Client: Which surface does this minibinder cover? The target is an L-asparaginase N-terminal domain-containing protein from Halothiobacillus.

Target sequence: MRPHRSLEVTSKFAIPTRLPVVVINTGGTLNKCYDPIAGQLIVSPDEAVISRLLESAAPNLDIHLMGLIHKDSLEMTDEDRKLIIAAIRTLPGLLQQAPIIVVHGTDTLHQTATMLDQANLDHVVVLTGAMRPAELEPRESALHMGLALGFLAADPPPGVYVAMHGRVAPYAFLRKNYDQGVFRPLPMTD

Starting binder: MELDIDVEKRDRYARVTVTVTTDDGNVTTLTHISIGGPSEVTVIVVFFDDDGDIVVLQITVDLDQ

Folding the sequences together gives this model.
């Protein structure tokens, strides 16, 4: 009888030990904090709020958080949106295919989503934000971040998506209703 | 153009802050935060130069030092 060496099951599981995720901060209400010198809410100049939201998810993630832009979305320009595209296109090494979360103010989020889609990026890109500052109401922001993370962890096809108010969809089908202050799915035609 | 690079790290957290000062004196500050305990990070710094062109810098930082 010849010796027989059975190979251990070596099928590769598709799930990496640590999922790389790029988070790009652009500002918006999620990132507002009280400035006692100015006496008002301002878009925070740093990433502390977003960093704190992500800490509880970090054990199984490789999070790369970029403080790229710190603006209310109404102050965003198309030149700012080109910076976001440039940042994604130049991601180094193992991040070249990484899923992306863009933290963005809600008022012009769709304009940024449209430009990202037109750039034909080979990434899953999820835009999210909040109607309330995370410093004052962290639950909205934590849920939206969790929606985005859960969606991209399922390895969806590359494309531009919005994660807001309990839903995740391609950007064209989940839009802000300005009267209600809520992102609503657009109805499918009959 | 002048660069200032600041690194703060603890446990699984690292923050790399890059301040770019252009020849015209325009200042851009960009921050990259790594959460997950990597030994090394390559940050990208994306900004407008004095001519209005987009510039990308890549900076590799050894986090185990």
């Amino acid at each position: 009888m010849r010796p027989h060496r059975s190979l251990e099951v070596t099928s590769k599981f598709a799930i990496p030990t640590r999922l790389p995720v790029v988070v790009i901060n652009t500002g918006g209400t999620l990132n507002k904090c009280y400035d006692p010198i100015a006496g008002q809410l301002i878009v925070s100049p740093d990433e502390a709020v977003i960093s704190r939201l992500l800490e509880s998810a970090a054990p199984n993630l490789d999070i790369h958080l970029m403080g790229l832009i710190h603006k209310d979305s109404l102050e965003m320009t198309d030149e700012d949106r080109k910076l976001i595209i440039a940042a994604i296109r130049t991601l180094p090494g193992l991040l070249q295919q990484a899923p992306i979360i863009v933290v963005h103010g809600t008022d012009t989020l769709h304009q940024t989503a449209t430009m990202l889609d037109q750039a034909n990026l080979d990434h899953v890109v999820v835009l999210t934000g909040a109607m309330r500052p995370a410093e004052l109401e962290p639950r909205e922001s934590a849920l939206h971040m969790g929606l985005a993370l859960g969606f991209l962890a399922a390895d969806p096809p590359p494309g531009v998506y919005v994660a807001m108010h309990g839903r995740v969809a391609p950007y064209a089908f989940l839009r802000k209703n300005y009267d209600q202050g809520v992102f609503r799915p657009l109805p499918m035609t009959d | 153009m002048e660069l200032d690079i600041d690194v703060e790290k603890r446990d699984r957290y690292a923050r790399v802050t890059v301040t770019v000062t252009t020849d015209d004196g325009n200042v851009t500050t960009l921050t990259h935060i790594s959460i997950g305990g990597p030994s090394e990070v390559t940050v990208i710094v994306v900004f407008f130069d004095d001519d209005g062109d987009i510039v990308v810098l890549q900076i590799t930082v050894d986090l185990d030092q």

Consultant: The binder's third strand pairs with the target strand around I63 to G67. Its fourth and fifth strands cover the target helix bearing E79, L83, A87 and T90, and the loop at P92. All structures and binding effects here are computed, not measured. Each trial mutates the template, meaning the best design so far.

Client: What happens with T29→S, I33→A and V41→L together?

Consultant: They are predicted to weaken binding greatly, leaving no reliable bound arrangement. Binder T29 and V41 only graze the target, whereas I33 packs against target L65 and shares a backbone hydrogen bond with it. Losing that side chain may matter, but the trial cannot separate the mutations.

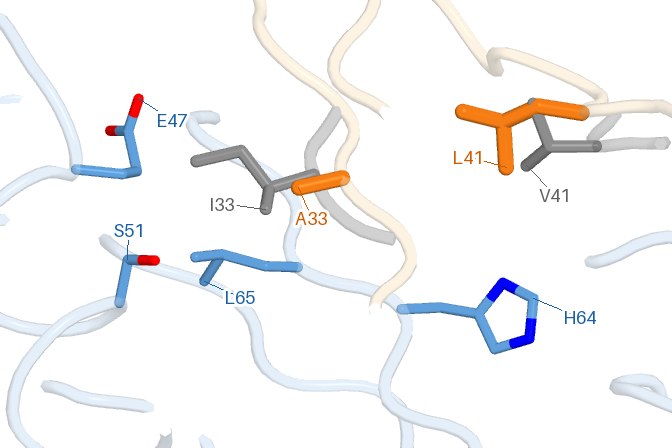
I33→A and V41→L near target E47, S51, H64 and L65, with old side chains gray, new ones orange and target residues blue. Dashes in these pictures mark polar contacts in a single prediction; the text follows the consensus of the predictions, so the two can differ.

Client: And I44→V, on the fourth strand?

Consultant: It is computed to be favorable and joins the template. Valine keeps the packing against target M66, T90 and P92 but gives up A87, while binder H32 loses its hydrogen bond to target H64. The smaller side chain may fit more comfortably, though the contacts do not explain the gain.

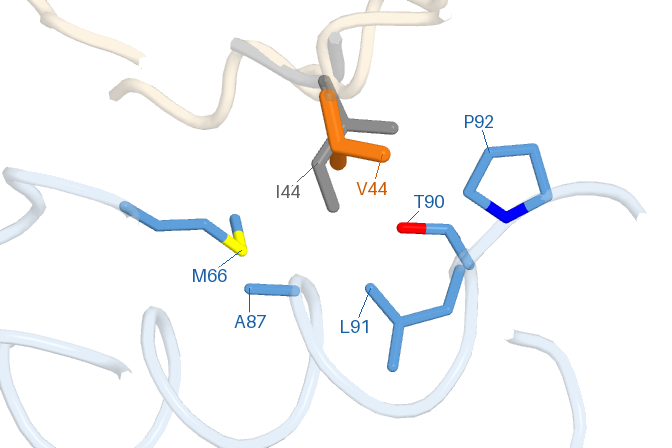
I44→V among target M66, A87, T90, L91 and P92.

Client: What about I35→L, on the third strand?

Consultant: Predicted binding is about the same, so isoleucine stays. Leucine preserves the backbone hydrogen bond to target I63 and adds packing against target L54 and I63. Binder H32 also regains its hydrogen bond, yet these additions bring no clear benefit.

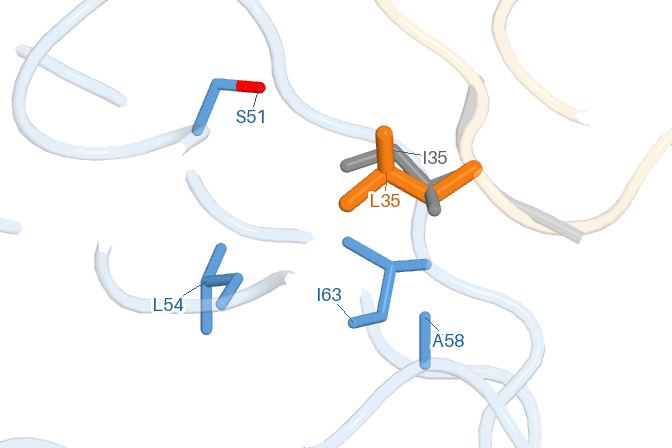
I35→L near target L54, A58 and I63.

Client: Suppose I35→L comes with R12→N and H32→F?

Consultant: That design is a poorer predicted binder. In its loop, N12 sheds arginine's like-charge approach to target R18, but also the hydrogen bond to target A58's backbone. F32 packs against target M66 instead of H64. L35 packs as in the previous trial and adds a backbone hydrogen bond to R18. Since it is neutral alone, the other mutations or their combination seem responsible.

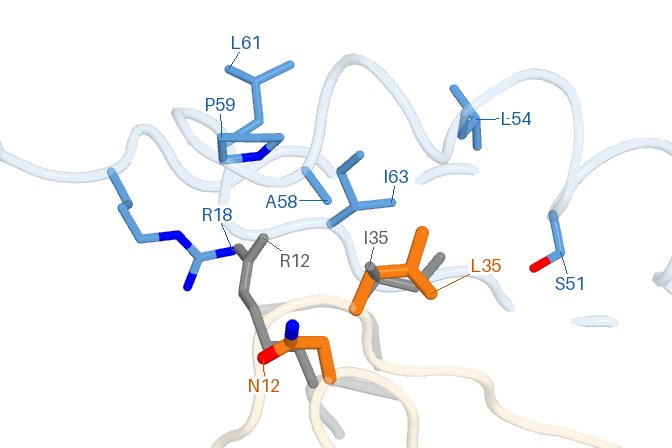
I35→L and R12→N near target R18, L54, A58 and I63.

Client: How does Y13→R fare, on the second strand?

Consultant: It scores below the template. Tyrosine only brushes target S51, while arginine hydrogen-bonds to it and forms a salt bridge with target E55. Elsewhere, binder H32 regains its hydrogen bond and R12 loses its own. Exposed polar pairs compete with water, which may be why the additions do not pay.

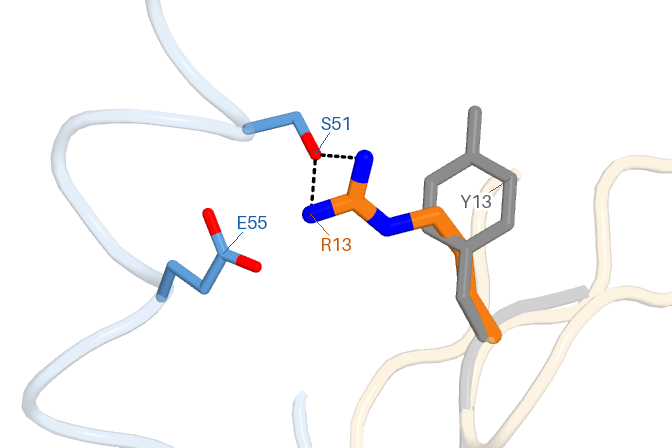
Y13→R beside target S51 and E55.

Client: What does F48→G do?

Consultant: It is predicted to destabilize the complex severely. On the fourth strand, phenylalanine lies against target E79 and L83, whereas glycine hardly reaches L83. Binder R12 also loses its bond to A58. Removing the ring probably uncovers the helix, and glycine may loosen the strand.

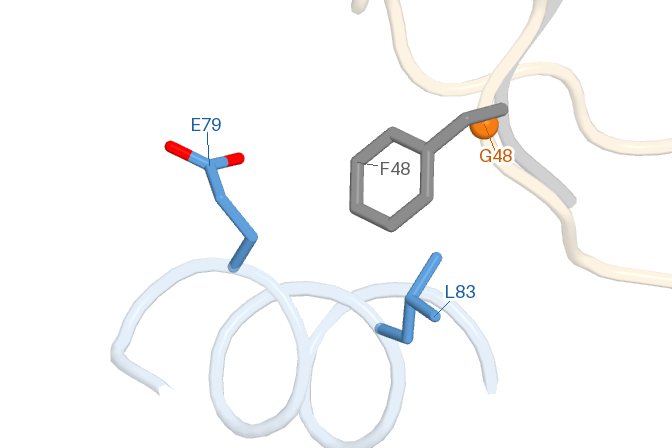
F48→G beside target E79 and L83.

Client: And T31→W, H32→L and S34→V, along the third strand?

Consultant: The set is computed to be highly unfavorable, with no trustworthy placement of the binder. In the template, T31 bonds backbone to backbone with target G67, H32 rests on target H64, and S34 skims target I63 and H64. Bulky tryptophan could disturb the pairing, but its effect is not isolated.

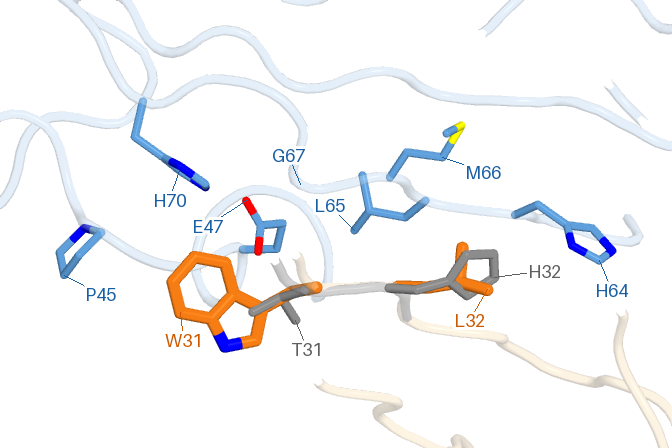
T31→W and H32→L near target E47, H64, M66 and G67.

Client: What about F48→R?

Consultant: This scores far below the template. Arginine packs against target E79 and forms a salt bridge with it, but loses L83. As with glycine, the result suggests that this position needs to cover the leucine with a hydrophobic group.

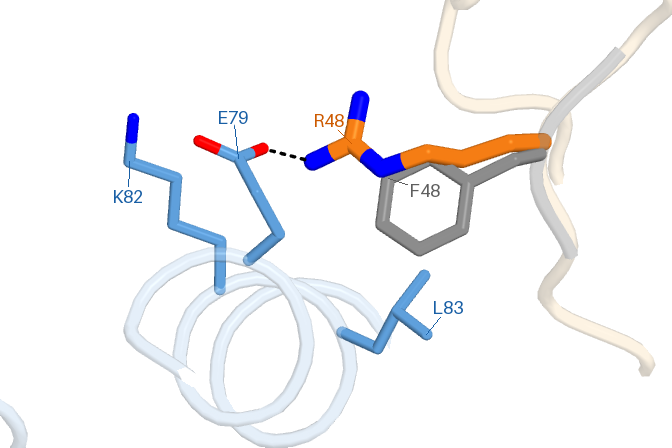
F48→R beside target E79, K82 and L83.

Client: And G36→S, in the loop after the third strand?

Consultant: Serine is predicted to weaken binding. Glycine has only glancing contact with target R18, L61 and D62. Serine hydrogen-bonds to R18 and the L61 backbone, while binder R12 loses its bond to A58. The loop may need backbone angles that glycine adopts more easily.

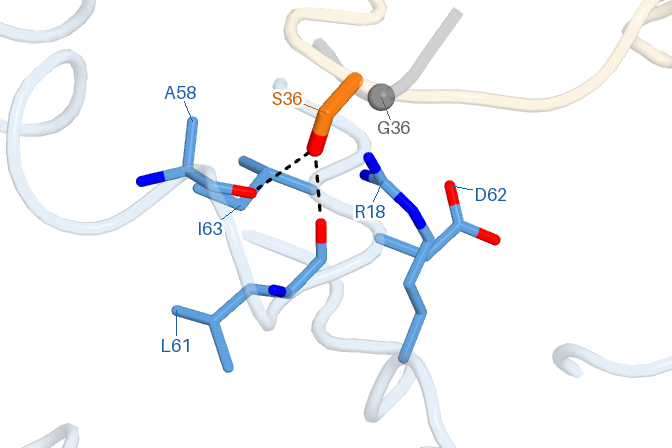
G36→S near target R18, L61 and D62.

Client: What if G36→S accompanies H32→F and Q58→E?

Consultant: The result is a much poorer predicted binder. F32 shifts from target H64 to M66, and S36 bonds to target R18. On the fifth strand, E58 loses glutamine's hydrogen bond to the target T90 backbone and just grazes P92. Binder I54 gains target A86, but L30 leaves target L68 and R12 leaves R18 and A58. Glutamate cannot donate a hydrogen bond to a backbone carbonyl, which may compound the cost of serine.

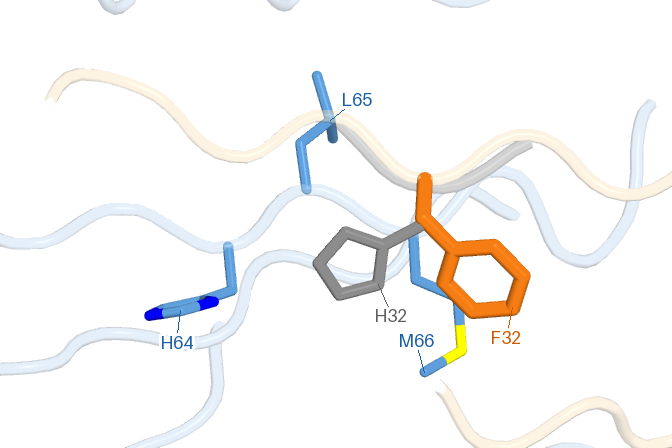
H32→F beside target H64, L65 and M66.

Client: How about V46→K, F48→A and Q58→A?

Consultant: They are predicted to destabilize the complex greatly, and its arrangement becomes uncertain. In the template, V46 packs against target L83 and A87, F48 covers E79 and L83, and Q58 bonds to T90. Adding charge to a hydrophobic patch while trimming the other side chains plausibly undermines the helix contact.

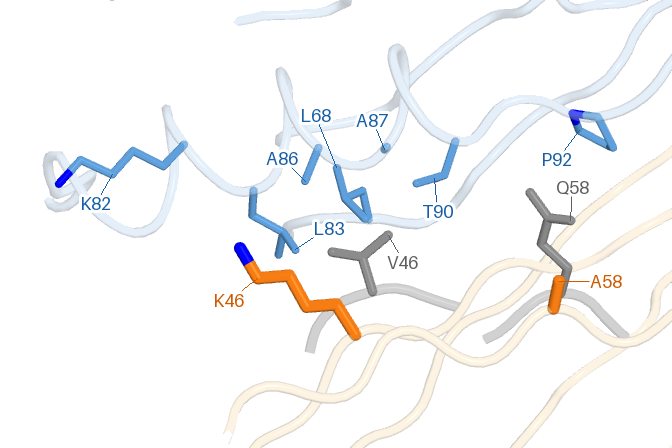
V46→K and Q58→A near target L83, A87, T90 and P92.

Client: And V46→K with T31→R and I54→V?

Consultant: This combination scores far below the template, with no dependable bound structure. It alters binder T31, paired with target G67, and shortens binder I54, which rests on target K82 and L83. The lysine shared with the previous trial is a suspect, since burying charge is costly, but it is never tried alone.

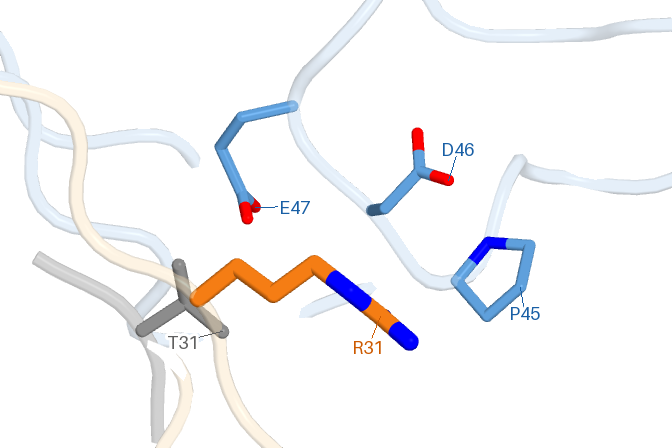
T31→R near target P45, D46 and E47.

Client: What does T42→I change, on the fourth strand?

Consultant: Predicted binding is essentially unchanged, and threonine stays. Both residues pack against target P92, though with isoleucine, binder V44 loses target T90. Extra hydrophobicity seems to offer little here.

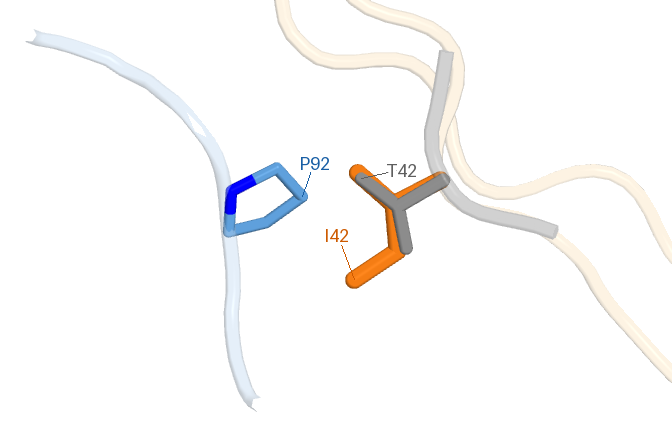
T42→I beside target P92.

Client: What about H32→F, P38→R and Q58→R?

Consultant: Together they are predicted to strengthen binding, and all enter the template. F32 trades target H64 for M66. In a binder loop where proline makes no lasting contact, R38 forms a salt bridge with target D62 and packs against H64. R58 hydrogen-bonds to the backbone of target L91 as well as T90. Arginine suits the carbonyls exposed at a helix end, but no mutation can be credited individually.

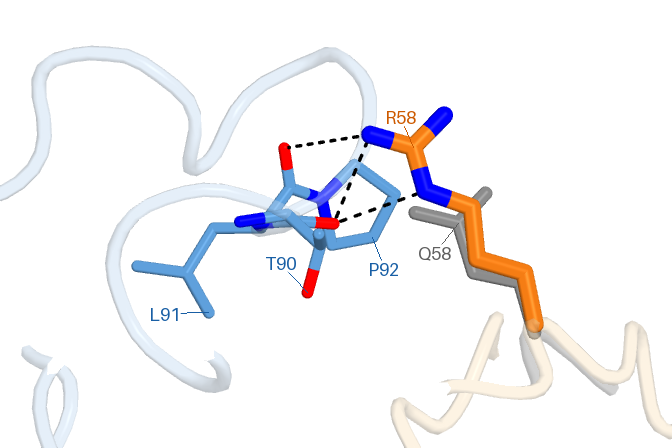
Q58→R beside target T90, L91 and P92.

Client: And R12→I?

Consultant: It is computed to be favorable and is carried forward. In this template, arginine bonds to the backbone of target A58 and L61 but sits near the positive R18. Isoleucine only lightly touches R18 and A58. Relieving repulsion may outweigh the lost bonds, although the earlier combination containing R12→N also removes the charge and scores below its template.

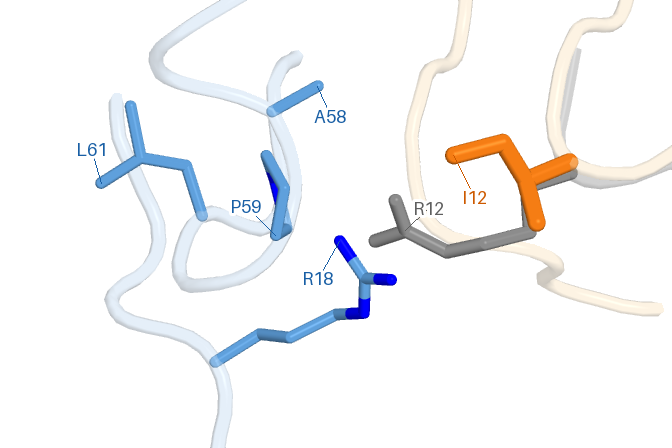
R12→I near target R18, A58, P59 and L61.

Client: What happens with I33→L?

Consultant: Leucine is predicted to weaken binding sharply, so isoleucine stays. Both pack against target L65 and keep the backbone hydrogen bond, so the contacts leave the drop unexplained. Isoleucine's branching near the backbone may support the strand, which would also fit the earlier result involving alanine.

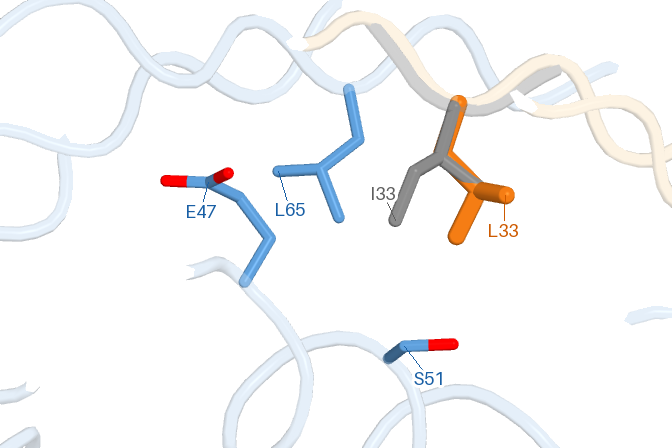
I33→L near target E47, S51 and L65.

Client: Which design is best overall?

Consultant: The one carrying R12→I, H32→F, P38→R, I44→V and Q58→R. It is a far better predicted binder than the start, with a confidently modelled interface.

Final binder: MELDIDVEKRDIYARVTVTVTTDDGNVTTLTFISIGGRSEVTVVVVFFDDDGDIVVLRITVDLDQ

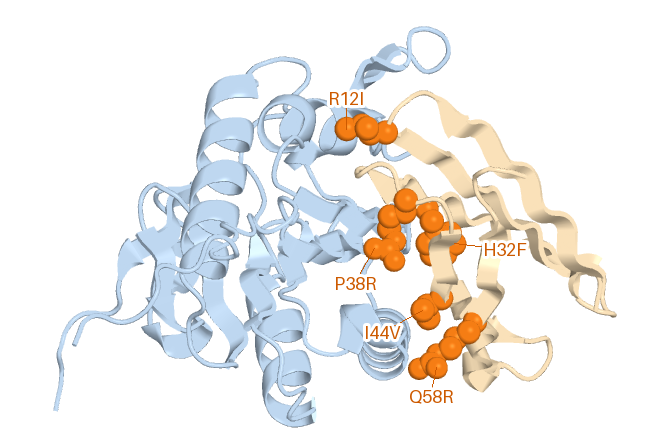
The final complex, with the target pale blue, the binder pale orange and side chains that differ from the start as orange spheres.

Client: So what does this target want from a binder?

Consultant: The predictions favor backbone pairing of binder T31, I33 and I35 with target G67, L65 and I63, with isoleucine at 33 and glycine at 36. They also favor hydrophobic cover for the target helix: binder F48, V46 and I54 over L83, and V56 and the compact V44 against T90. At the margins, they prefer isoleucine to arginine at binder position 12, near target R18. As a group, they favor binder F32 on target M66, R38 pairing with D62, and R58 bonding to the T90 and L91 backbone.

They argue against glycine or arginine at binder position 48, leucine at 33, serine at 36, arginine at 13 and, less certainly, lysine at 46. A new salt bridge or hydrogen bond does not by itself make a better predicted binder, especially when it displaces hydrophobic packing.